The target was a flavodoxin family protein from Gammaproteobacteria, and the binder was a nanobody. Residues are numbered sequentially along each chain shown.

Target sequence: MVIFSTISGTTRKVAQRVAERIGDSKILDARTAMTLVPNHDIRYVLLFCPTYGDEEAEEDFETLLISYDWSALSGTAFAFCELGIYTGYEDFGHGLVDMVRQTLTHHGLRELVPPLSVDTVPITDWAMVDVWADLVSSRLAETA

Starting nanobody: EVQLVESGGGLVQAGGSLRLSCVASGIDIDFSQLAWYRQPPGNERDWVATILYSYIKYADSVKGRFTVSRDNAKNTLYLQMNSLEPEDTATYYCWDRYQRIWGQGTLVTVSS

Predicted complex (target, then binder):
Amino acid sequence: MVIFSTISGTTRKVAQRVAERIGDSKILDARTAMTLVPNHDIRYVLLFCPTYGDEEAEEDFETLLISYDWSALSGTAFAFCELGIYTGYEDFGHGLVDMVRQTLTHHGLRELVPPLSVDTVPITDWAMVDVWADLVSSRLAETA
Amino acid sequence: EVQLVESGGGLVQAGGSLRLSCVASGIDIDFSQLAWYRQPPGNERDWVATILYSYIKYADSVKGRFTVSRDNAKNTLYLQMNSLEPEDTATYYCWDRYQRIWGQGTLVTVSS
Repeated sequence: MVIFSTISGTTRKVAQRVAERIGDSKILDARTAMTLVPNHDIRYVLLFCPTYGDEEAEEDFETLLISYDWSALSGTAFAFCELGIYTGYEDFGHGLVDMVRQTLTHHGLRELVPPLSVDTVPITDWAMVDVWADLVSSRLAETA
Repeated sequence: EVQLVESGGGLVQAGGSLRLSCVASGIDIDFSQLAWYRQPPGNERDWVATILYSYIKYADSVKGRFTVSRDNAKNTLYLQMNSLEPEDTATYYCWDRYQRIWGQGTLVTVSS
């Protein structure tokens, strides 16, 4: 299951690229994902959110992260991709990655792969996206 | 505790080569987003290269002269620097995006 924020067209495109590459057709925006009843058939959750500007999460994504019944998905694998500008900003923290990892692991989800922080300005680093997608796919195959 | 330790710096003549090492502990470098940076004397830190799994990207200023590799058995990241120029003189750092940590650096001096 692939979830993205609804604000960025770039975020949707990255999420769609990853979903296609791993062979998953269930891609939802964060608002729609809030309405899903958690169930045991959900094997993994991939999350995509832009962090443009001052590192604030998109509003629907933040609501999902804070309010969804993640404990009902305890034991489920997750991975997180943030989109923005990261090359040249290595000394500055990105609190969204920490918040996502801490929140989901607190509720018992398992991190499948380390997060991705991908540059999307001036253009999206599709090679990095694809390598991360292949890493995700490889780790899913190991746990199948 | 996660640590990164750079080594292999030294004095080399222009046109020479050096190989830098970054030994990691507390993380698995195979699944980390790592980078090489350098800080020339009296200047800001400059990005050199990024590695994530099979993905490697180089700064234009070093492309074709520098090569990143890793040895997963030794949990070590390498920077092979060829055709060195005086402008490559800097303290070289490895950095882990996942843990947001820097190594202590290794000084490379390229004499003309």

The structures here are computed models, and every effect on binding comes from a computed score of the interface, not from an experiment.

The first mutant carried Y55S, in the nanobody's CDR2. Y55 had hydrogen-bonded to the target's D125 and packed against D125, A127, M128 and V131, where a loop runs into a helix. By the model, the mutant was much less likely to bind, so the starting design remained the incumbent. The nanobody was no longer placed confidently on the target, so no contacts can be read for S55. The likely reason is that serine is too small to replace the broad aromatic surface of tyrosine.

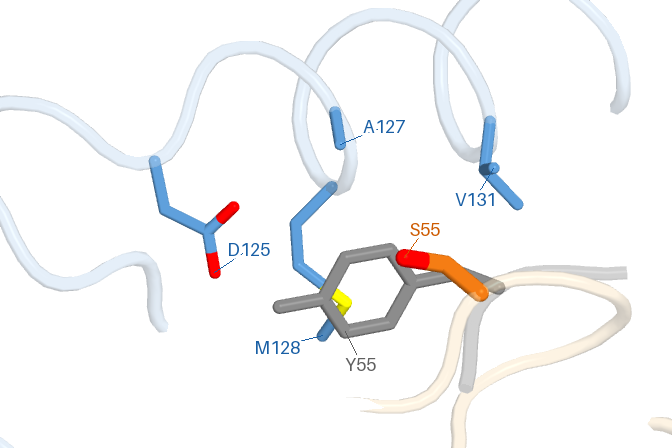
Y55S in close-up, with the old side chain in gray, the new one in orange and the target's D125, A127, M128 and V131 in blue. Dashes in these pictures mark polar contacts in a single prediction; the description keeps to bonds found in a majority of the models.

The next substitution was F31I, in CDR1. F31 had packed against the target's P114, in a loop, and L135, on a helix. Predicted binding was stronger, and I31 was carried forward in the new incumbent. Isoleucine touched the same two residues, so the contacts do not explain the gain. They show only that a smaller, non-aromatic side chain could still cover this greasy patch.

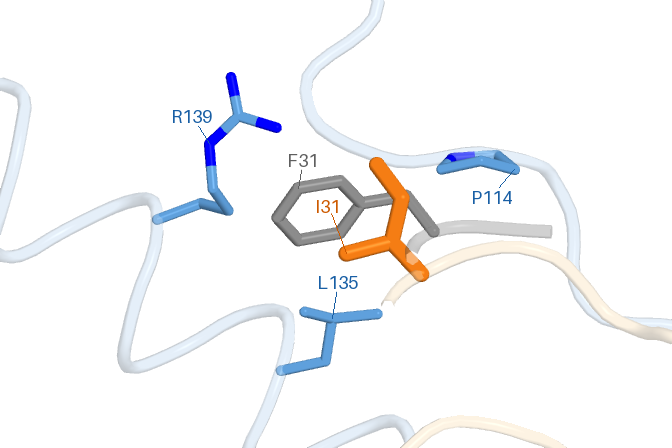
F31I in close-up, beside the target's P114, L135 and R139.

Q33L also changed CDR1. Q33 had made a hydrogen bond to the backbone of the target's S117, on a strand. The model put the mutant far below the incumbent in likelihood of binding, and Q33 stayed. L33 packed against the target's M128 but no longer had the hydrogen bond. Leucine's side chain cannot form one, which probably left a polar stretch of the target unsatisfied.

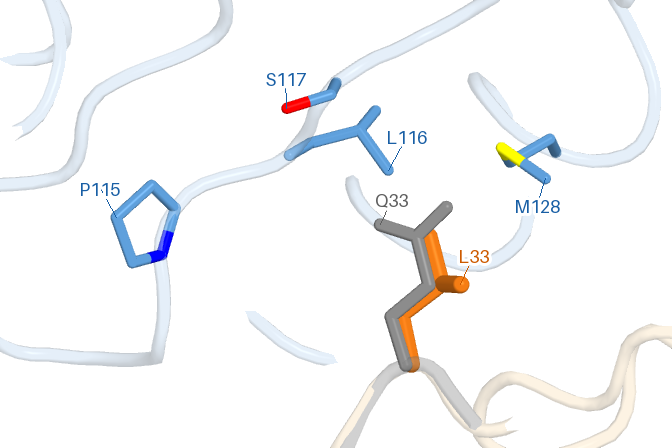
Q33L in close-up, beside the target's P115, L116, S117 and M128.

Position 55 came up again with Y55F, which keeps the aromatic ring and removes the hydroxyl. In the incumbent, Y55 still bonded to D125 and packed against the residues around it. Predicted binding was weaker, though the drop was smaller than with serine, and Y55 was retained. F55 kept its packing on the target's A127, M128 and V131 but lost its contacts with D125. The nanobody's K57 formed a salt bridge with D125 instead, which evidently did not make up the difference. The inference is that the ring does much of the work here and the hydroxyl adds to it.

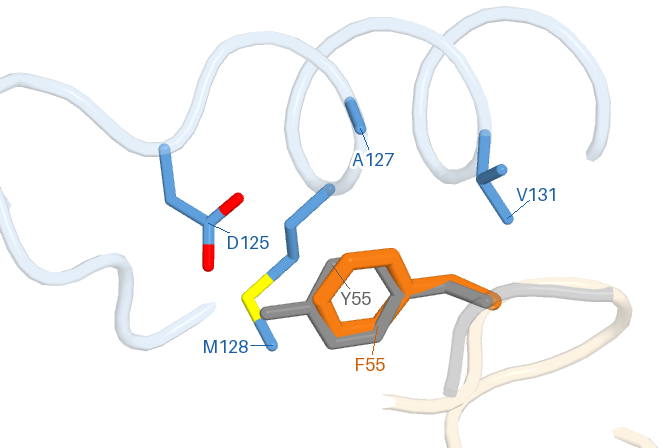
Y55F in close-up, beside the target's D125, A127, M128 and V131.

Y55R put a long, positively charged side chain in the same place, near the acidic D125 that Y55 was bonded to. By the model, this mutant was much less likely to bind, and the incumbent was unchanged. Once more the nanobody had no reliable placement, so it is unknown whether R55 would reach D125. Opposite charge alone was apparently no substitute for an aromatic ring beside A127, M128 and V131.

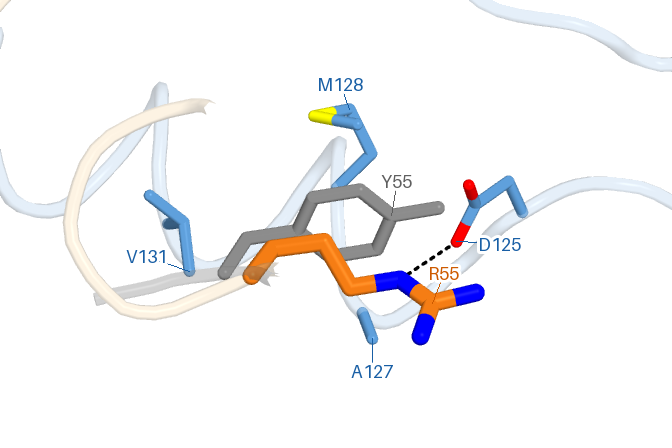
Y55R in close-up, beside the target's D125, A127, M128 and V131.

R100Y moved to CDR3. R100 had packed against the target's H94 and formed a salt bridge with D98. Predicted binding was essentially unchanged, so R100 stayed. Y100 still packed against H94 but had no salt bridge. In this background the charge pair seems to have contributed little that tyrosine's contact with H94 could not match.

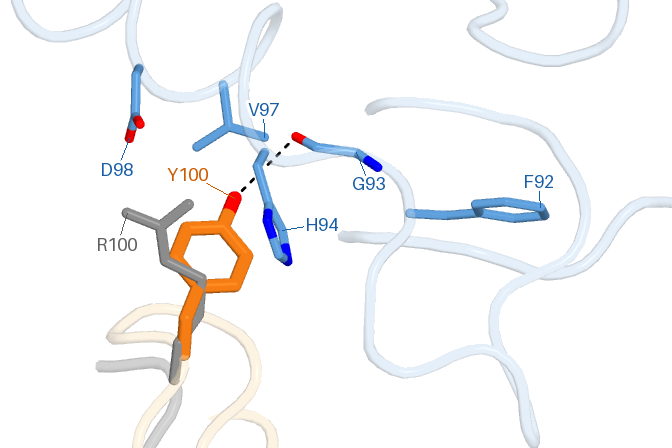
R100Y in close-up, beside the target's F92, G93, H94, V97 and D98.

With Q33K, position 33 received a longer, charged side chain in place of the glutamine that bonded to the backbone of S117. The mutant was less likely to bind, by the model, and was not carried forward. K33 kept that hydrogen bond and added packing on the target's M128. Elsewhere, the nanobody's R97 gained a salt bridge with the target's E82, and its W102 a hydrogen bond to D91. These contacts do not account for the loss; the cost of placing a charge at this spot is one possibility.

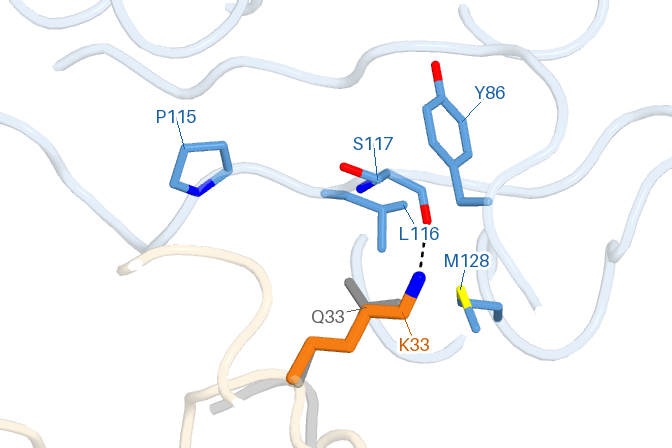
Q33K in close-up, beside the target's Y86, P115, L116, S117 and M128.

R97Q exchanged a charged CDR3 residue for a neutral polar one. R97 had been well connected, with hydrogen bonds to the backbone of the target's Y86 and to H94, and packing on Y86, H94 and S117. Predicted binding was stronger, and Q97 joined I31 in the new incumbent. Q97 itself packed only against S117. Nearby, the nanobody's Q33 also came to pack on S117, while its Y37 exchanged its contacts with the target's E90 for packing on G88. With fewer contacts at position 97, the gain is not explained by counting them; perhaps arginine's charge was costly to bury.

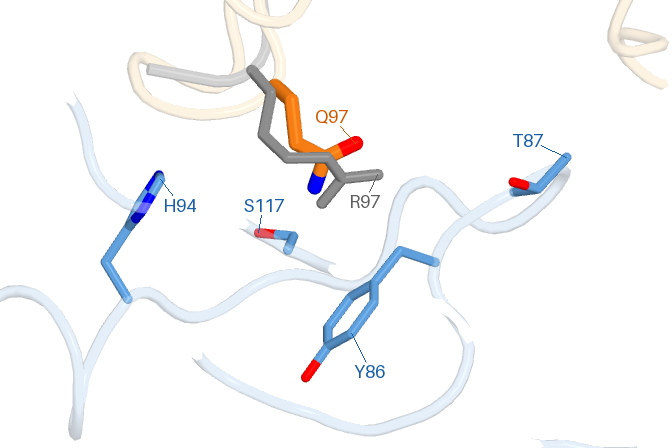
R97Q in close-up, beside the target's Y86, T87, H94 and S117.

I31F then restored the original phenylalanine, now alongside Q97. I31 had been packing against the target's P114 and L135. The model judged this mutant much less likely to bind, and I31 was kept. F31 touched P114 and L135 and also reached R139, while the nanobody's Y37 regained packing on E90. More contact came with a much poorer prediction, so the contacts do not explain the result. Phenylalanine's extra bulk may have fitted badly in this background.

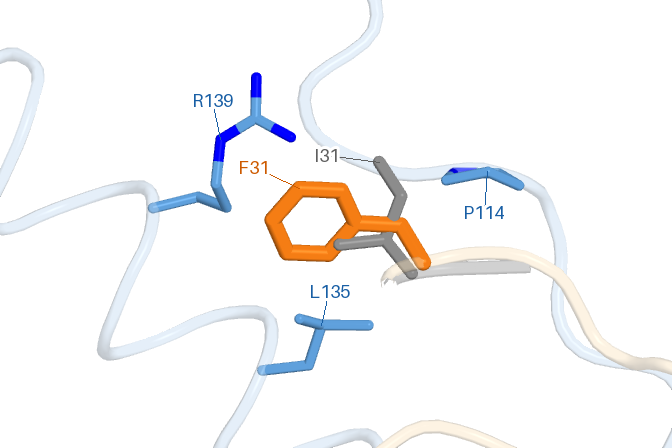
I31F in close-up, beside the target's P114, L135 and R139.

R100Y was also tried in the Q97 background. There R100 packed against the target's H94 and formed its salt bridge with E82 rather than D98. This time predicted binding was weaker, and R100 remained. Y100 kept the packing on H94 but lost the salt bridge, while the nanobody's Y37 gained packing on E90. Losing the charge pair with E82 is a plausible cause, although losing the one with D98 had made no difference earlier.

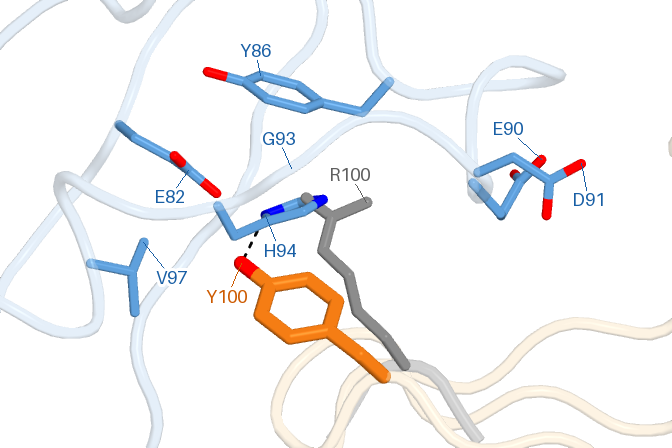
R100Y in close-up in the Q97 background, beside the target's E82, Y86, E90, D91, G93, H94 and V97.

Y98A cut a large CDR3 side chain down to a single methyl group. Y98 had packed against the target's V97, R101 and P115 and hydrogen-bonded to R101. By the model, the mutant was more likely to bind, and A98 joined I31 and Q97 in the new incumbent. A98 touched only P115, but the nanobody's I31 now also packed against R139 and its Y37 against E90. One inference is that removing the bulky ring let neighboring parts of the nanobody settle better.

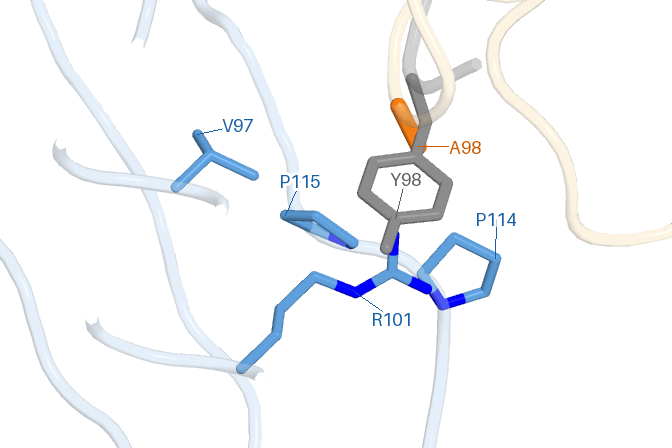
Y98A in close-up, beside the target's V97, R101, P114 and P115.

Y53F removed a hydroxyl in CDR2. Y53 had packed against the target's V131 and L135, two greasy residues on a helix. Predicted binding held level, and the incumbent kept Y53. F53 packed against the same pair, although the nanobody's Q33 lost its packing on S117. The hydroxyl had made no listed contact with the target, which fits its removal costing nothing.

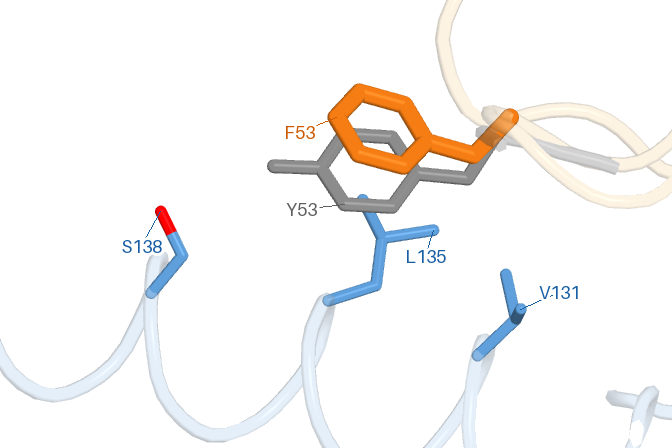
Y53F in close-up, beside the target's V131, L135 and S138.

R100K kept the positive charge but changed the shape of the side chain. In the incumbent with A98, R100 packed against the target's H94 and no longer had a salt bridge. The model saw no real difference, and R100 stayed. K100 made only slight contact with H94, and the nanobody's I31 lost its packing on R139. Contact with H94 therefore seems to have carried little weight in this background.

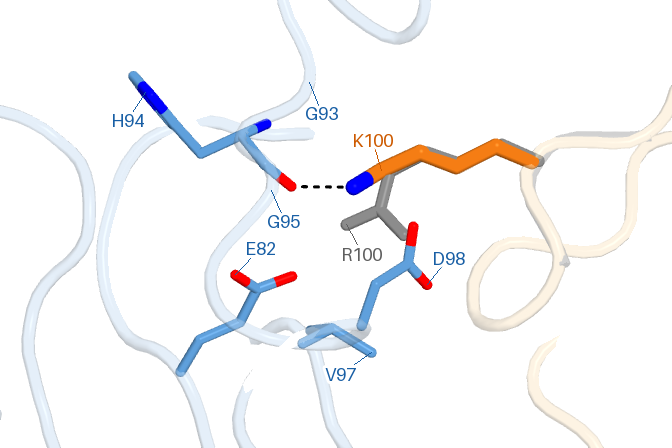
R100K in close-up, beside the target's E82, G93, H94, G95, V97 and D98.

I31F returned once more, now with A98 present. I31 was packing against the target's P114, L135 and R139. Predicted binding was about equal to the incumbent's, which kept I31. F31 packed against the same three residues, and the nanobody's L52 gained packing on L135. The same substitution had been strongly unfavorable when residue 98 was tyrosine, the only difference between the two backgrounds. The smaller alanine may have left room for the ring.

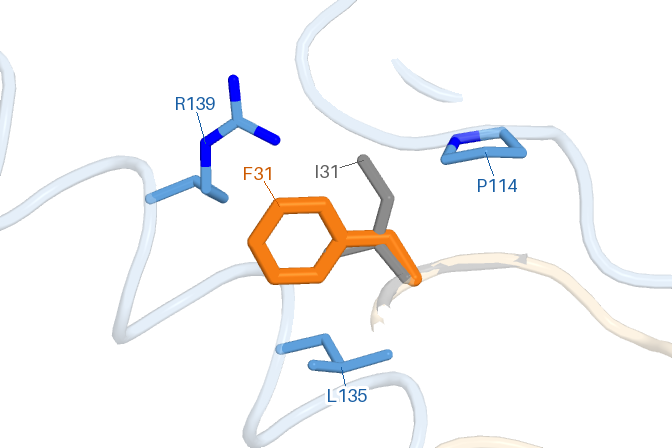
I31F in close-up in the A98 background, beside the target's P114, L135 and R139.

I31L rearranged the same greasy side chain without changing its size. I31's partners were again the target's P114, L135 and R139. The mutant was as likely to bind as the incumbent, by the model, and I31 stayed. L31 packed against P114 and R139 but not L135. Either shape seems to serve, probably because both are similarly hydrophobic.

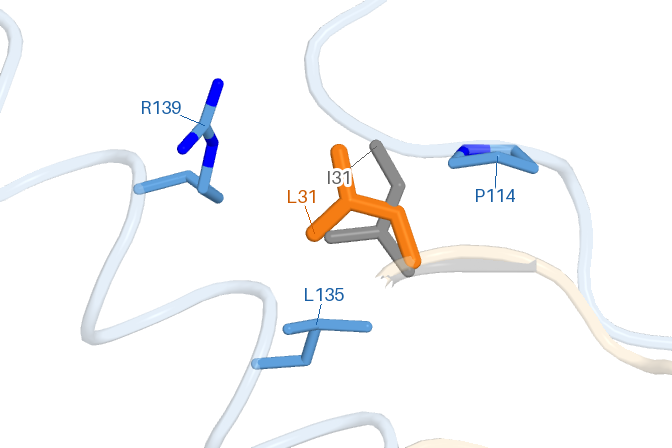
I31L in close-up, beside the target's P114, L135 and R139.

Q33N kept the amide group at position 33 on a shorter side chain. Q33 had hydrogen-bonded to the backbone of the target's S117 and packed against S117 and M128. Predicted binding was weaker, and Q33 was retained. N33 made only faint contact with L116, S117 and M128, without the hydrogen bond, and the nanobody's I31 lost its packing on R139. Asparagine is probably too short to do glutamine's job here.

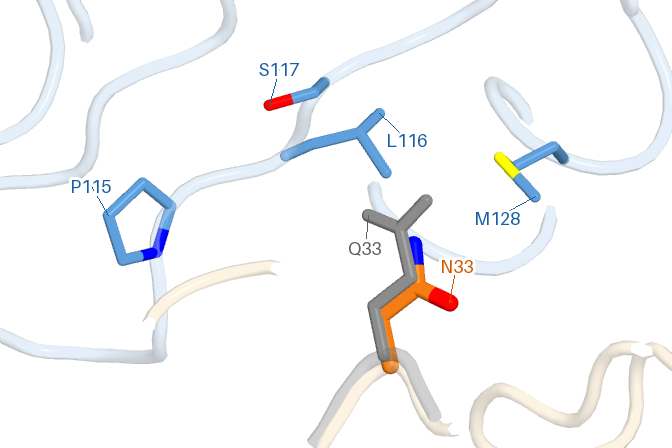
Q33N in close-up, beside the target's P115, L116, S117 and M128.

Y53S was a harsher change in CDR2, replacing the ring that packed against the target's V131 and L135 with a small polar side chain. Predicted binding again stayed level, and Y53 remained. S53 still packed against L135, and the nanobody's L52 gained packing on that residue too. That added contact may have compensated for the missing ring.

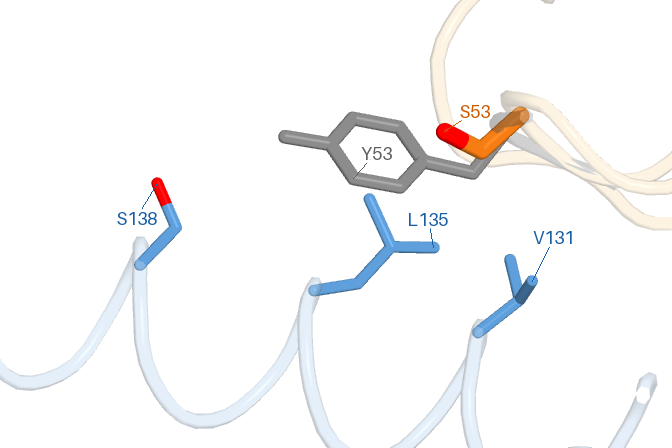
Y53S in close-up, beside the target's V131, L135 and S138.

A98G removed the last of the side chain at position 98, where A98 had packed against the target's P115. The model rated the mutant and the incumbent about the same, so A98 stayed. G98 made a hydrogen bond from its own backbone to the target's R101, while the nanobody's Q33 lost its packing on S117. The methyl group's contact with P115 evidently mattered little.

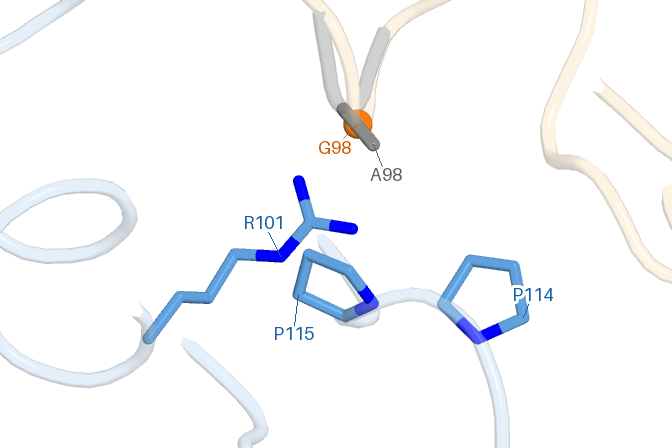
A98G in close-up, beside the target's R101, P114 and P115.

The best design overall was therefore the incumbent carrying F31I/R97Q/Y98A. Its predicted binding was far stronger than that of the starting nanobody, and its modelled placement on the target was confident.

Final nanobody: EVQLVESGGGLVQAGGSLRLSCVASGIDIDISQLAWYRQPPGNERDWVATILYSYIKYADSVKGRFTVSRDNAKNTLYLQMNSLEPEDTATYYCWDQAQRIWGQGTLVTVSS

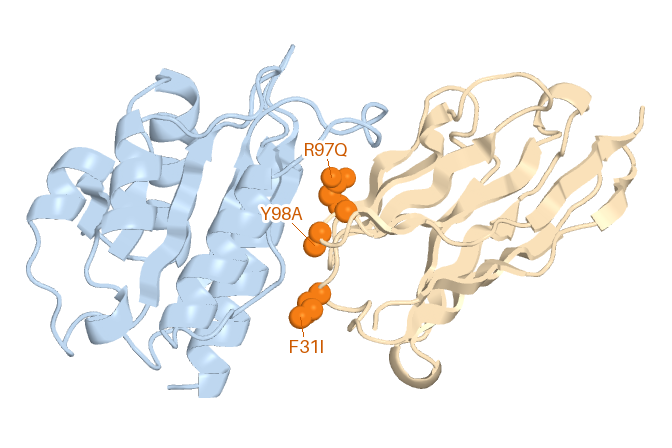
The whole final complex, with the target in pale blue, the nanobody in pale orange, and the side chains that differ from the start shown as orange spheres.

For this target, the predictions favor a binder built around two demanding positions. Position 55 wants tyrosine: an aromatic ring against the target's A127, M128 and V131, with a hydroxyl that can bond to D125. Phenylalanine was a partial substitute, while serine and arginine fared much worse. Position 33 wants glutamine, long enough to bond to the backbone of S117 and uncharged. Leucine lost the bond, asparagine was too short, and lysine kept the bond yet still scored lower.

Position 31 needs a hydrophobic side chain against P114 and the neighboring helix. Isoleucine is the safer choice, since phenylalanine was acceptable only in some backgrounds. At position 98, small is favored over tyrosine, with alanine and glycine equivalent. At position 97, neutral glutamine was preferred to arginine despite making fewer contacts, though no other residue was tried there.

Position 53 is forgiving, and position 100 is mostly so; arginine is a sensible default at 100, because tyrosine was unfavorable in one background. The nanobody's Y37, W47, W95 and W102 also touch the target, around T87, G88 and E90, but they were never varied, so their importance is untested. The broader caution is against bulk at position 98, charge at position 33, and the assumption that more contacts mean better predicted binding.